Client: A tyrosine stands out at this site, on a strand of a Vibrio DUF4747 family protein, where it hydrogen bonds to a glutamine of my 74-residue minibinder.

The target, possibly a single domain, is: MAHKTLKLGAISIVTHPHSSKNYLKLLTKAEKLDRPFNMRADTWANISFVKKLDKAQKEPGPVSGEFLKYTEIDRNSEWYSIASKDVATEEELKKIKELPEHLKPNMSRFSFIFYPDSHTLIFEQQYDNKTFSPNYAQKLLSSLLNTPELFDQYGKVHVHIIPETNKVPNSTAKCDTLQYQAANVISLKTIAGCLKSKHFFGR

The starting binder is: MSKDEELARAIVNFLFSQLAALREFREKVRENGGKFEDKLRKEFYKVIKKLEKDFLKEIEKILEEMEKEEKKKS

Predicted starting complex, target first:
């Protein structure tokens, strides 16, 4: 079995006015609006597969989903032909334009779980050799969740990177906030080591 | 290892295990062409519930021990 690297990231998502019971609907509506975010150049991102973590859970409960990252091909640009070592012919360009426009290449996905009671989204910022940085996660979520279509019901949605902390909360914290704080400080180095040794994918 | 480090490790292992279980479920559905999704989802829910039960049990032990140490110091 091949060993794979997994690194966690954390994002805070808070609605104003606050209501922890509305986050599933907020994230689901943002997914359905289907407004991909341009990370840089030809690289785009979105969210997908937004649903309850457990169908039988009580609400408010955890929300699962995925960040998607993909490449947008410019079919109208000039294309290089390795065979001729020149600009692609009209026949070669015709084949490029025949690719379905709804298919996007170089897709990678990064799972996330959002815990409404702590306002914390935990996600795969690195899986194997693929990354989705906290900075881009924050920008994507802020863009998707602060549209005019959502503002009337949810107001301004505050999205912040949750930084690493060097302390674990004390014994009184049995909430999703405890889960977040512990993930930041000791865990990044320990988690990398544990992933290499524990085969987290059940193989 | 201090109790603070035990708590952090337990929390981190739990979060990793949940994300890994979610990814494995999604990959299994895809590898089967979308077939058996309902069965695979039920298995995934069982894994999630077990992870939560085991985590809460472990955390409660660690937090109880930390509280005992705090009372001795006061």
């Amino acid at each position: 079995m091949a060993h794979k690297t997994l690194k966690l990231g954390a994002i805070s998502i808070v609605t104003h006015p606050h209501s922890s019971k509305n986050y599933l609907k907020l994230l689901t509506k943002a997914e359905k609006l289907d407004r991909p975010f341009n990370m840089r150049a030809d690289t785009w991102a979105n969210i997908s597969f937004v649903k309850k973590l457990d169908k039988a859970q009580k609400e408010p409960g955890p929300v699962s989903g995925e960040f998607l990252k993909y490449t947008e091909i410019d079919r109208n640009s000039e294309w290089y032909s390795i065979a001729s070592k020149d600009v692609a012919t009209e026949e070669e360009l015709k084949k490029i334009k025949e690719l379905p426009e709804h298919l996007k290449p170089n897709m990678s996905r990064f799972s996330f779980i959002f815990y409404p009671d702590s306002h914390t989204l935990i996600f795969e910022q690195q899986y194997d050799n693929k990354t989705f940085s906290p900075n881009y996660a924050q920008k994507l979520l802020s863009s998707l969740l602060n549209t005019p279509e959502l503002f009337d019901q949810y107001g301004k949605v505050h999205v912040h990177i949750i930084p690493e902390t060097n302390k674990v909360p004390n014994s009184t914290a049995k909430c999703d906030t405890l889960q977040y704080q512990a993930a930041n400080v000791i865990s990044l180095k320990t988690i990398a080591g544990c992933l290499k040794s524990k085969h987290f994918f059940g193989r | 290892m201090s109790k603070d480090e035990e708590l952090a490790r337990a929390i981190v292992n739990f979060l990793f295990s949940q994300l890994a279980a979610l990814r494995e479920f999604r990959e299994k559905v895809r590898e089967n062409g979308g077939k058996f999704e309902d069965k695979l989802r039920k298995e995934f829910y069982k894994v999630i519930k077990k992870l939560e039960k085991d985590f809460l049990k472990e955390i409660e032990k660690i937090l109880e021990e930390m509280e005992k140490e705090e009372k001795k110091k006061s």

Consultant: That is the target's Tyr115, meeting Gln18 on the binder's first helix. Every structure and outcome here is a computed prediction, and none is an experimental measurement.

Client: What do L7R, A20P and R30L do together?

Consultant: That mutant is predicted to bind far more weakly, with no reliable placement. In the first helix, binder Leu7 and Ala20 had no stable contacts, while Arg30 lay against target Arg109. Proline may disrupt the helix, but the substitutions cannot be separated.

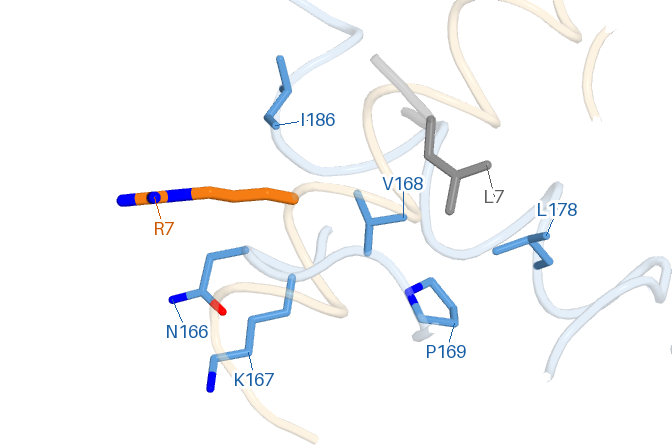
L7R overlaid on the parent's pose near target Val168, Pro169 and Ile186, with the old side chain gray, the new orange and target residues blue. In every panel, a dashed line is a polar contact in that particular model; only those that persist from model to model count as bonds in the text.

Client: And Y45E, in the second helix?

Consultant: Predicted binding is much weaker. Binder Tyr45 rested on target Asp54 and Lys55, and the mutant finds no convincing position. Glutamate might repel Asp54 in this setting, though that is only an inference.

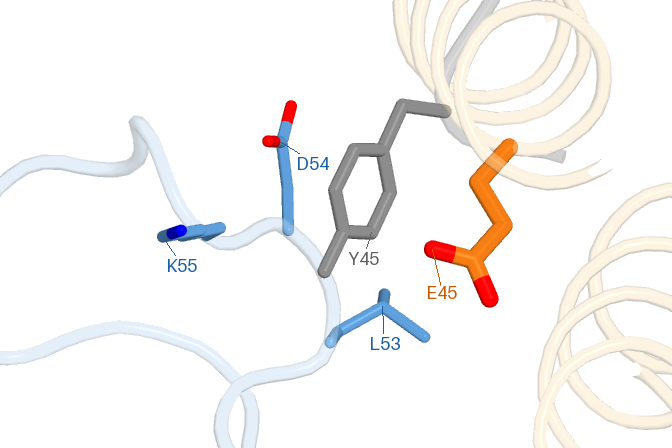
Y45E overlaid on the parent's pose beside target Leu53, Asp54 and Lys55.

Client: What about E5N with Y45R?

Consultant: Predicted binding is about the same, so the parent sequence stays. Binder Arg45 forms a salt bridge with target Asp54, and Asn5 grazes Lys167. The binder also shifts, and its Ile48 leaves target Leu53, perhaps offsetting any gain.

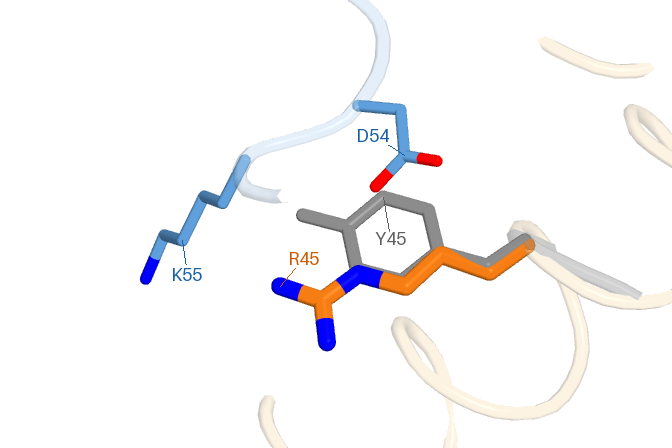
Y45R by target Asp54 and Lys55, with the old binder overlaid on the new pose.

Client: How does R26I fare?

Consultant: It is predicted to bind more weakly. Binder Arg26, in the first helix, lay against target Phe49 and formed a salt bridge with Glu66. Isoleucine touches both in a shifted pose, but offers the carboxylate no polar partner, which probably explains the loss.

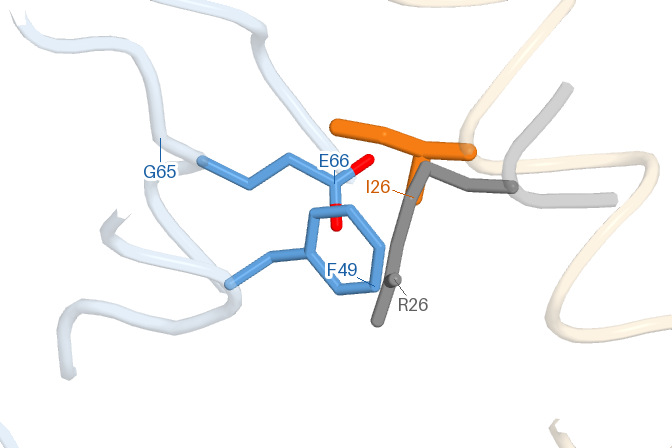
R26I with target Phe49, Gly65 and Glu66.

Client: And L22E?

Consultant: Expect weaker binding. Binder Leu22 sat against target Ser64 and Ser111. Glutamate still touches Ser64 and hydrogen bonds to Ser111, but that may not repay the cost of partly burying a charge.

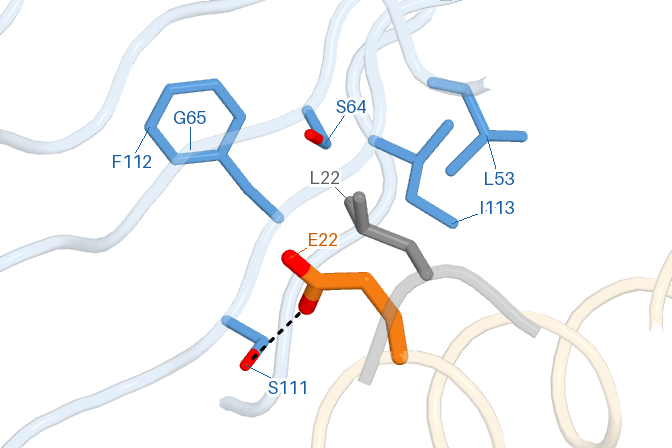
L22E near target Ser64, Ser111 and Ile113.

Client: What happens with F16W and L19V?

Consultant: The pair is predicted to bind far more weakly, without a dependable pose. Binder Phe16 covered target Leu6 and Leu8, while Leu19 nestled against Leu8, Ser111, Phe112, Ile113 and Phe123. Tryptophan could crowd this largely hydrophobic strand surface, or valine could underfill it.

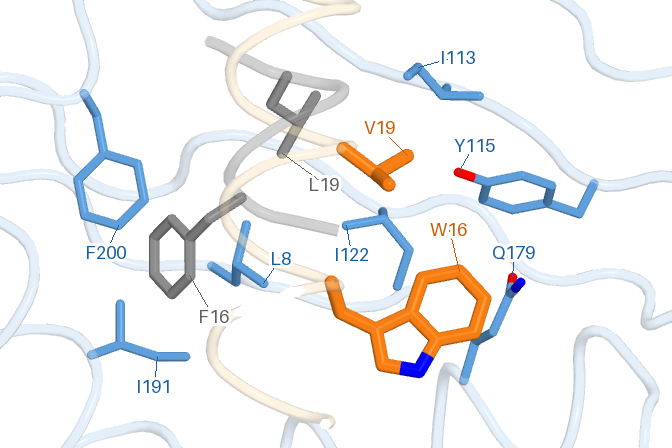
F16W and L19V overlaid on the parent's pose near target Leu8, Ile113 and Ile122.

Client: How about I11V, A20I and R41Q?

Consultant: This mutant is predicted to bind more tightly and becomes the parent sequence. None of the old residues had a lasting contact. Now binder Val11 meets target Ile191 and Leu195, Ile20 meets Leu6 and Tyr180, and Gln41, in the second helix, brushes Lys51. Added hydrophobic packing plausibly helps, though no single substitution can be credited.

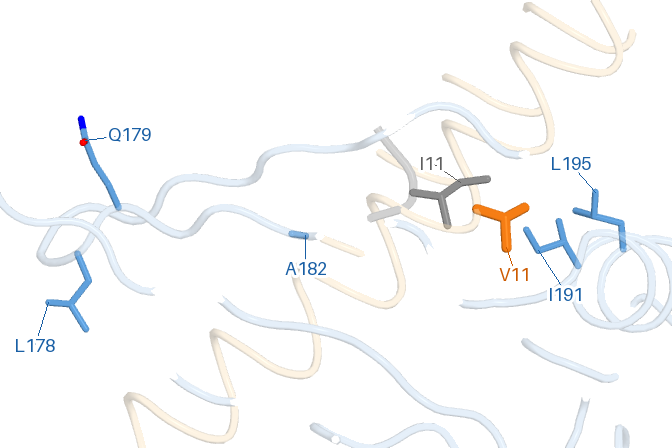
I11V near target Ile191 and Leu195.

Client: What of E24R with R30F?

Consultant: Modelled binding is far weaker, and the placement becomes uncertain. Binder Glu24 only skimmed target Cys175, and Arg30 sat near the like-charged Arg109. Removing that repulsion might seem helpful, so the contacts do not explain this result.

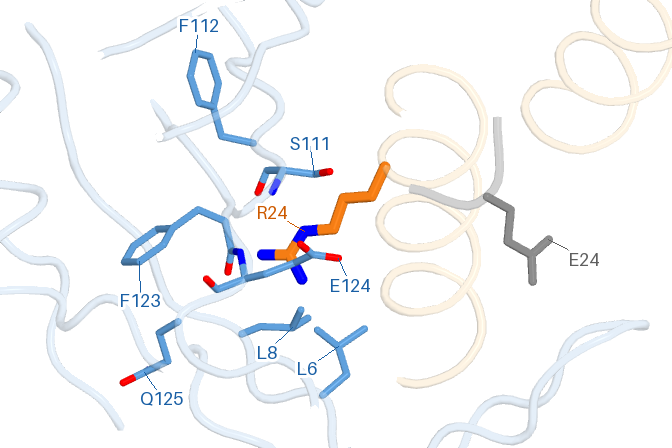
E24R overlaid on the parent's pose near target Phe123, Glu124 and Gln125.

Client: And L15F?

Consultant: Tighter binding is predicted, and the substitution joins the parent sequence. Binder Leu15 touched target Tyr115 and Ile122. Phenylalanine keeps both and also reaches Leu8 and Ile191, suggesting that the ring fills hydrophobic space that leucine left empty.

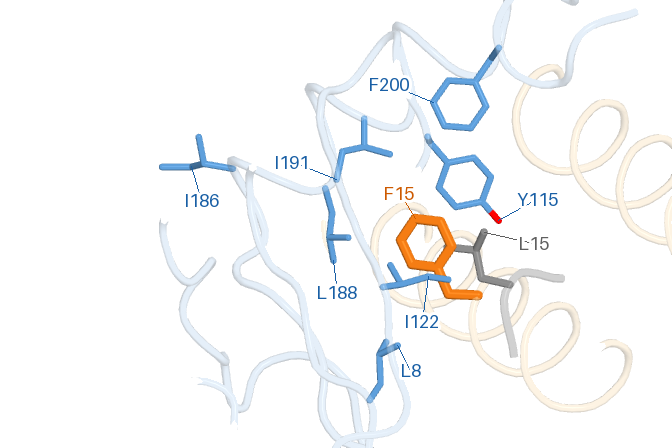
L15F among target Leu8, Tyr115, Ile122 and Ile191.

Client: What do D4N and R23F do?

Consultant: Together they are predicted to bind much more weakly, with no trustworthy pose. Binder Asp4 had no regular partner, but Arg23 formed a salt bridge with target Glu124, hydrogen bonded to the Arg109 backbone and lay against Tyr127. Phenylalanine can make neither polar bond, so it is the likelier cause.

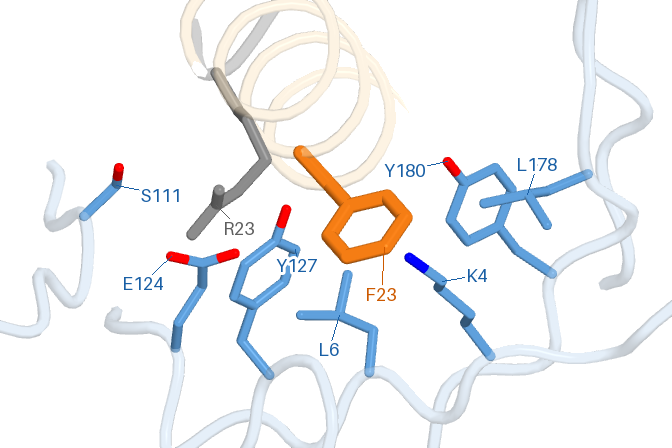
R23F near target Glu124 and Tyr127.

Client: What if Y45E comes with E52A?

Consultant: Predicted binding hardly changes, and the parent sequence stands. Binder Glu45 sits against target Asp54 despite their like charges, and hydrogen bonds to the Lys55 backbone. Ala52, also in the second helix, keeps glutamate's contact with target Phe201 but loses its salt bridge to Arg203. So Glu45 can be tolerated, whether because of E52A or the changed parent.

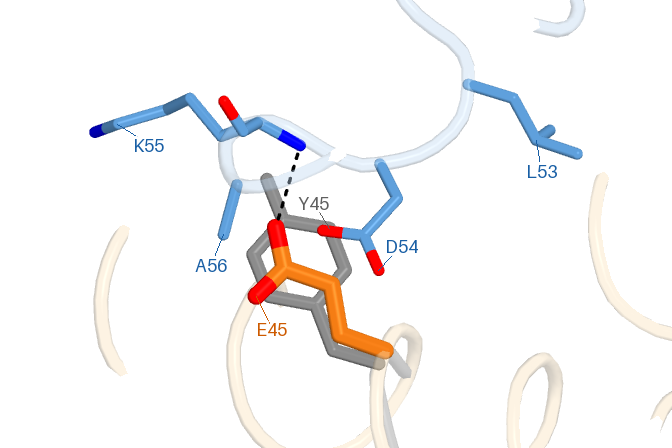
Y45E beside target Asp54 and Lys55.

Client: How do E5Q, F14R and E27F fare?

Consultant: They are predicted to bind far more weakly. In the binder's first helix, position 5 trades a faint touch of target Lys167 for Pro169, position 14 loses Phe201, and position 27 loses a glancing contact with Tyr127. The pose shifts, and binder Phe15 leaves target Leu8. Replacing Phe14's hydrophobic ring with a charge is a plausible cause, though it is not isolated.

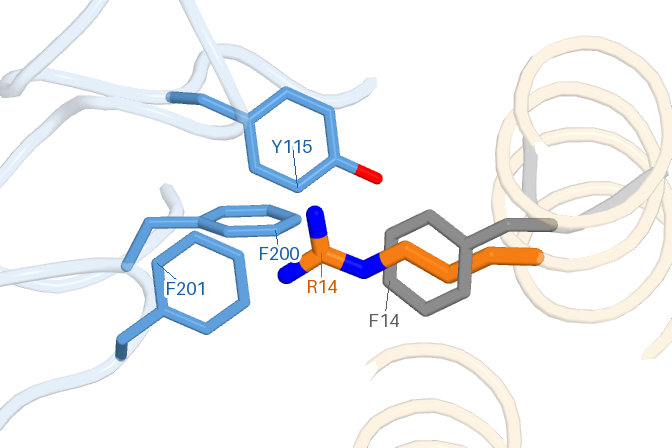
F14R near target Tyr115, Phe200 and Phe201.

Client: And Y45F?

Consultant: It is predicted to bind about as tightly as the parent sequence, which stays. The binder's ring still rests on target Asp54 and Lys55, so the hydroxyl seems dispensable.

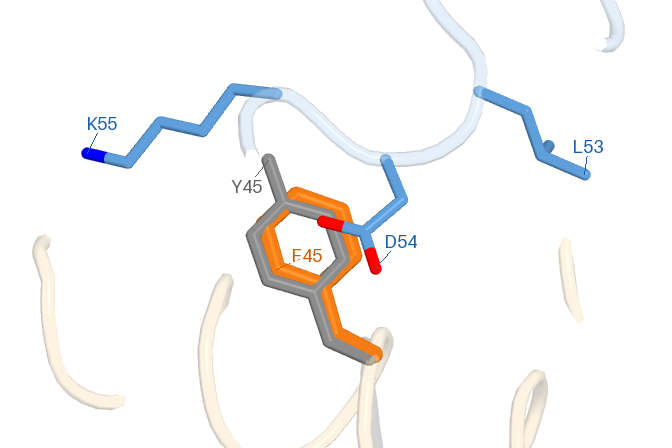
Y45F beside target Asp54 and Lys55.

Client: What about E24K with R26H?

Consultant: The mutant is predicted to bind more tightly, and both substitutions carry forward. Binder position 24 has no persistent contact before or after. His26 gives up arginine's salt bridge and its hydrogen bonds to target Ser64 and nearby backbone, but lies against Phe49 and hydrogen bonds to Glu66. Binder Val29 and Arg30 now reach Phe49 too. Unlike isoleucine, histidine keeps a polar link to Glu66, which may matter, though Lys24 could also contribute.

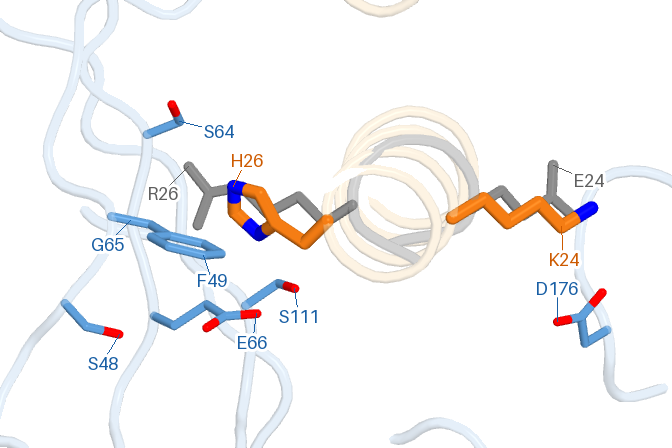
R26H and E24K, with target Phe49, Ser64 and Glu66.

Client: And L19I?

Consultant: Predicted binding is essentially unchanged, so Leu19 stays. The binder's isoleucine keeps most of leucine's contacts, including target Ile113 and Ile122, and trades Phe123 for Leu8. Equal size and similar chemistry probably account for the tie.

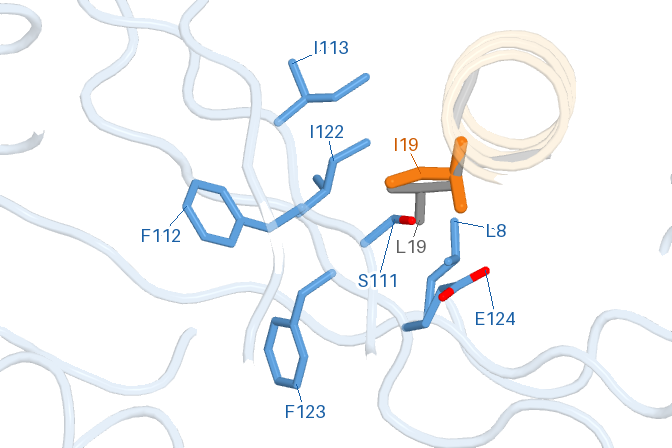
L19I among target Leu8, Phe112, Ile113 and Ile122.

Client: Which design comes out best?

Consultant: The one carrying I11V, L15F, A20I, E24K, R26H and R41Q. It is predicted to bind far more tightly than the start, with a confidently modelled interface.

Its sequence is: MSKDEELARAVVNFFFSQLIALRKFHEKVRENGGKFEDKLQKEFYKVIKKLEKDFLKEIEKILEEMEKEEKKKS

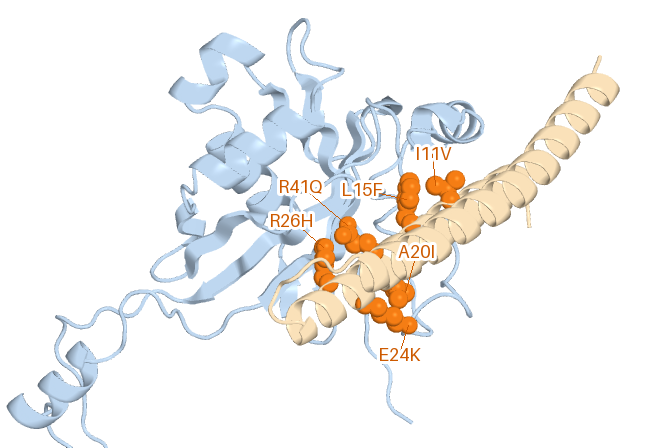
The final complex, with the target pale blue, the binder pale orange and side chains that differ from the start as orange spheres.

Client: So what does this target want?

Consultant: The predictions favor a hydrophobic first-helix face over the target's Leu6, Leu8, Ile113, Tyr115 and Ile122. On the binder, that means phenylalanine at 15 and 16, leucine or isoleucine at 19, leucine at 22, and probably Val11 and Ile20.

They also favor polar partners along that helix: binder Gln18 for target Tyr115, Arg23 for Glu124, and a hydrogen bond donor such as His26 for Glu66. Binder Phe14 and the second helix cover target Phe201, while position 45 is more permissive, depending on context.

They disfavor glutamate at binder position 22 and isoleucine at 26. Proline within the first helix, the F16W and L19V pairing, and replacing Phe14, Arg23 or Arg30 also look risky, though that evidence comes only from combined substitutions.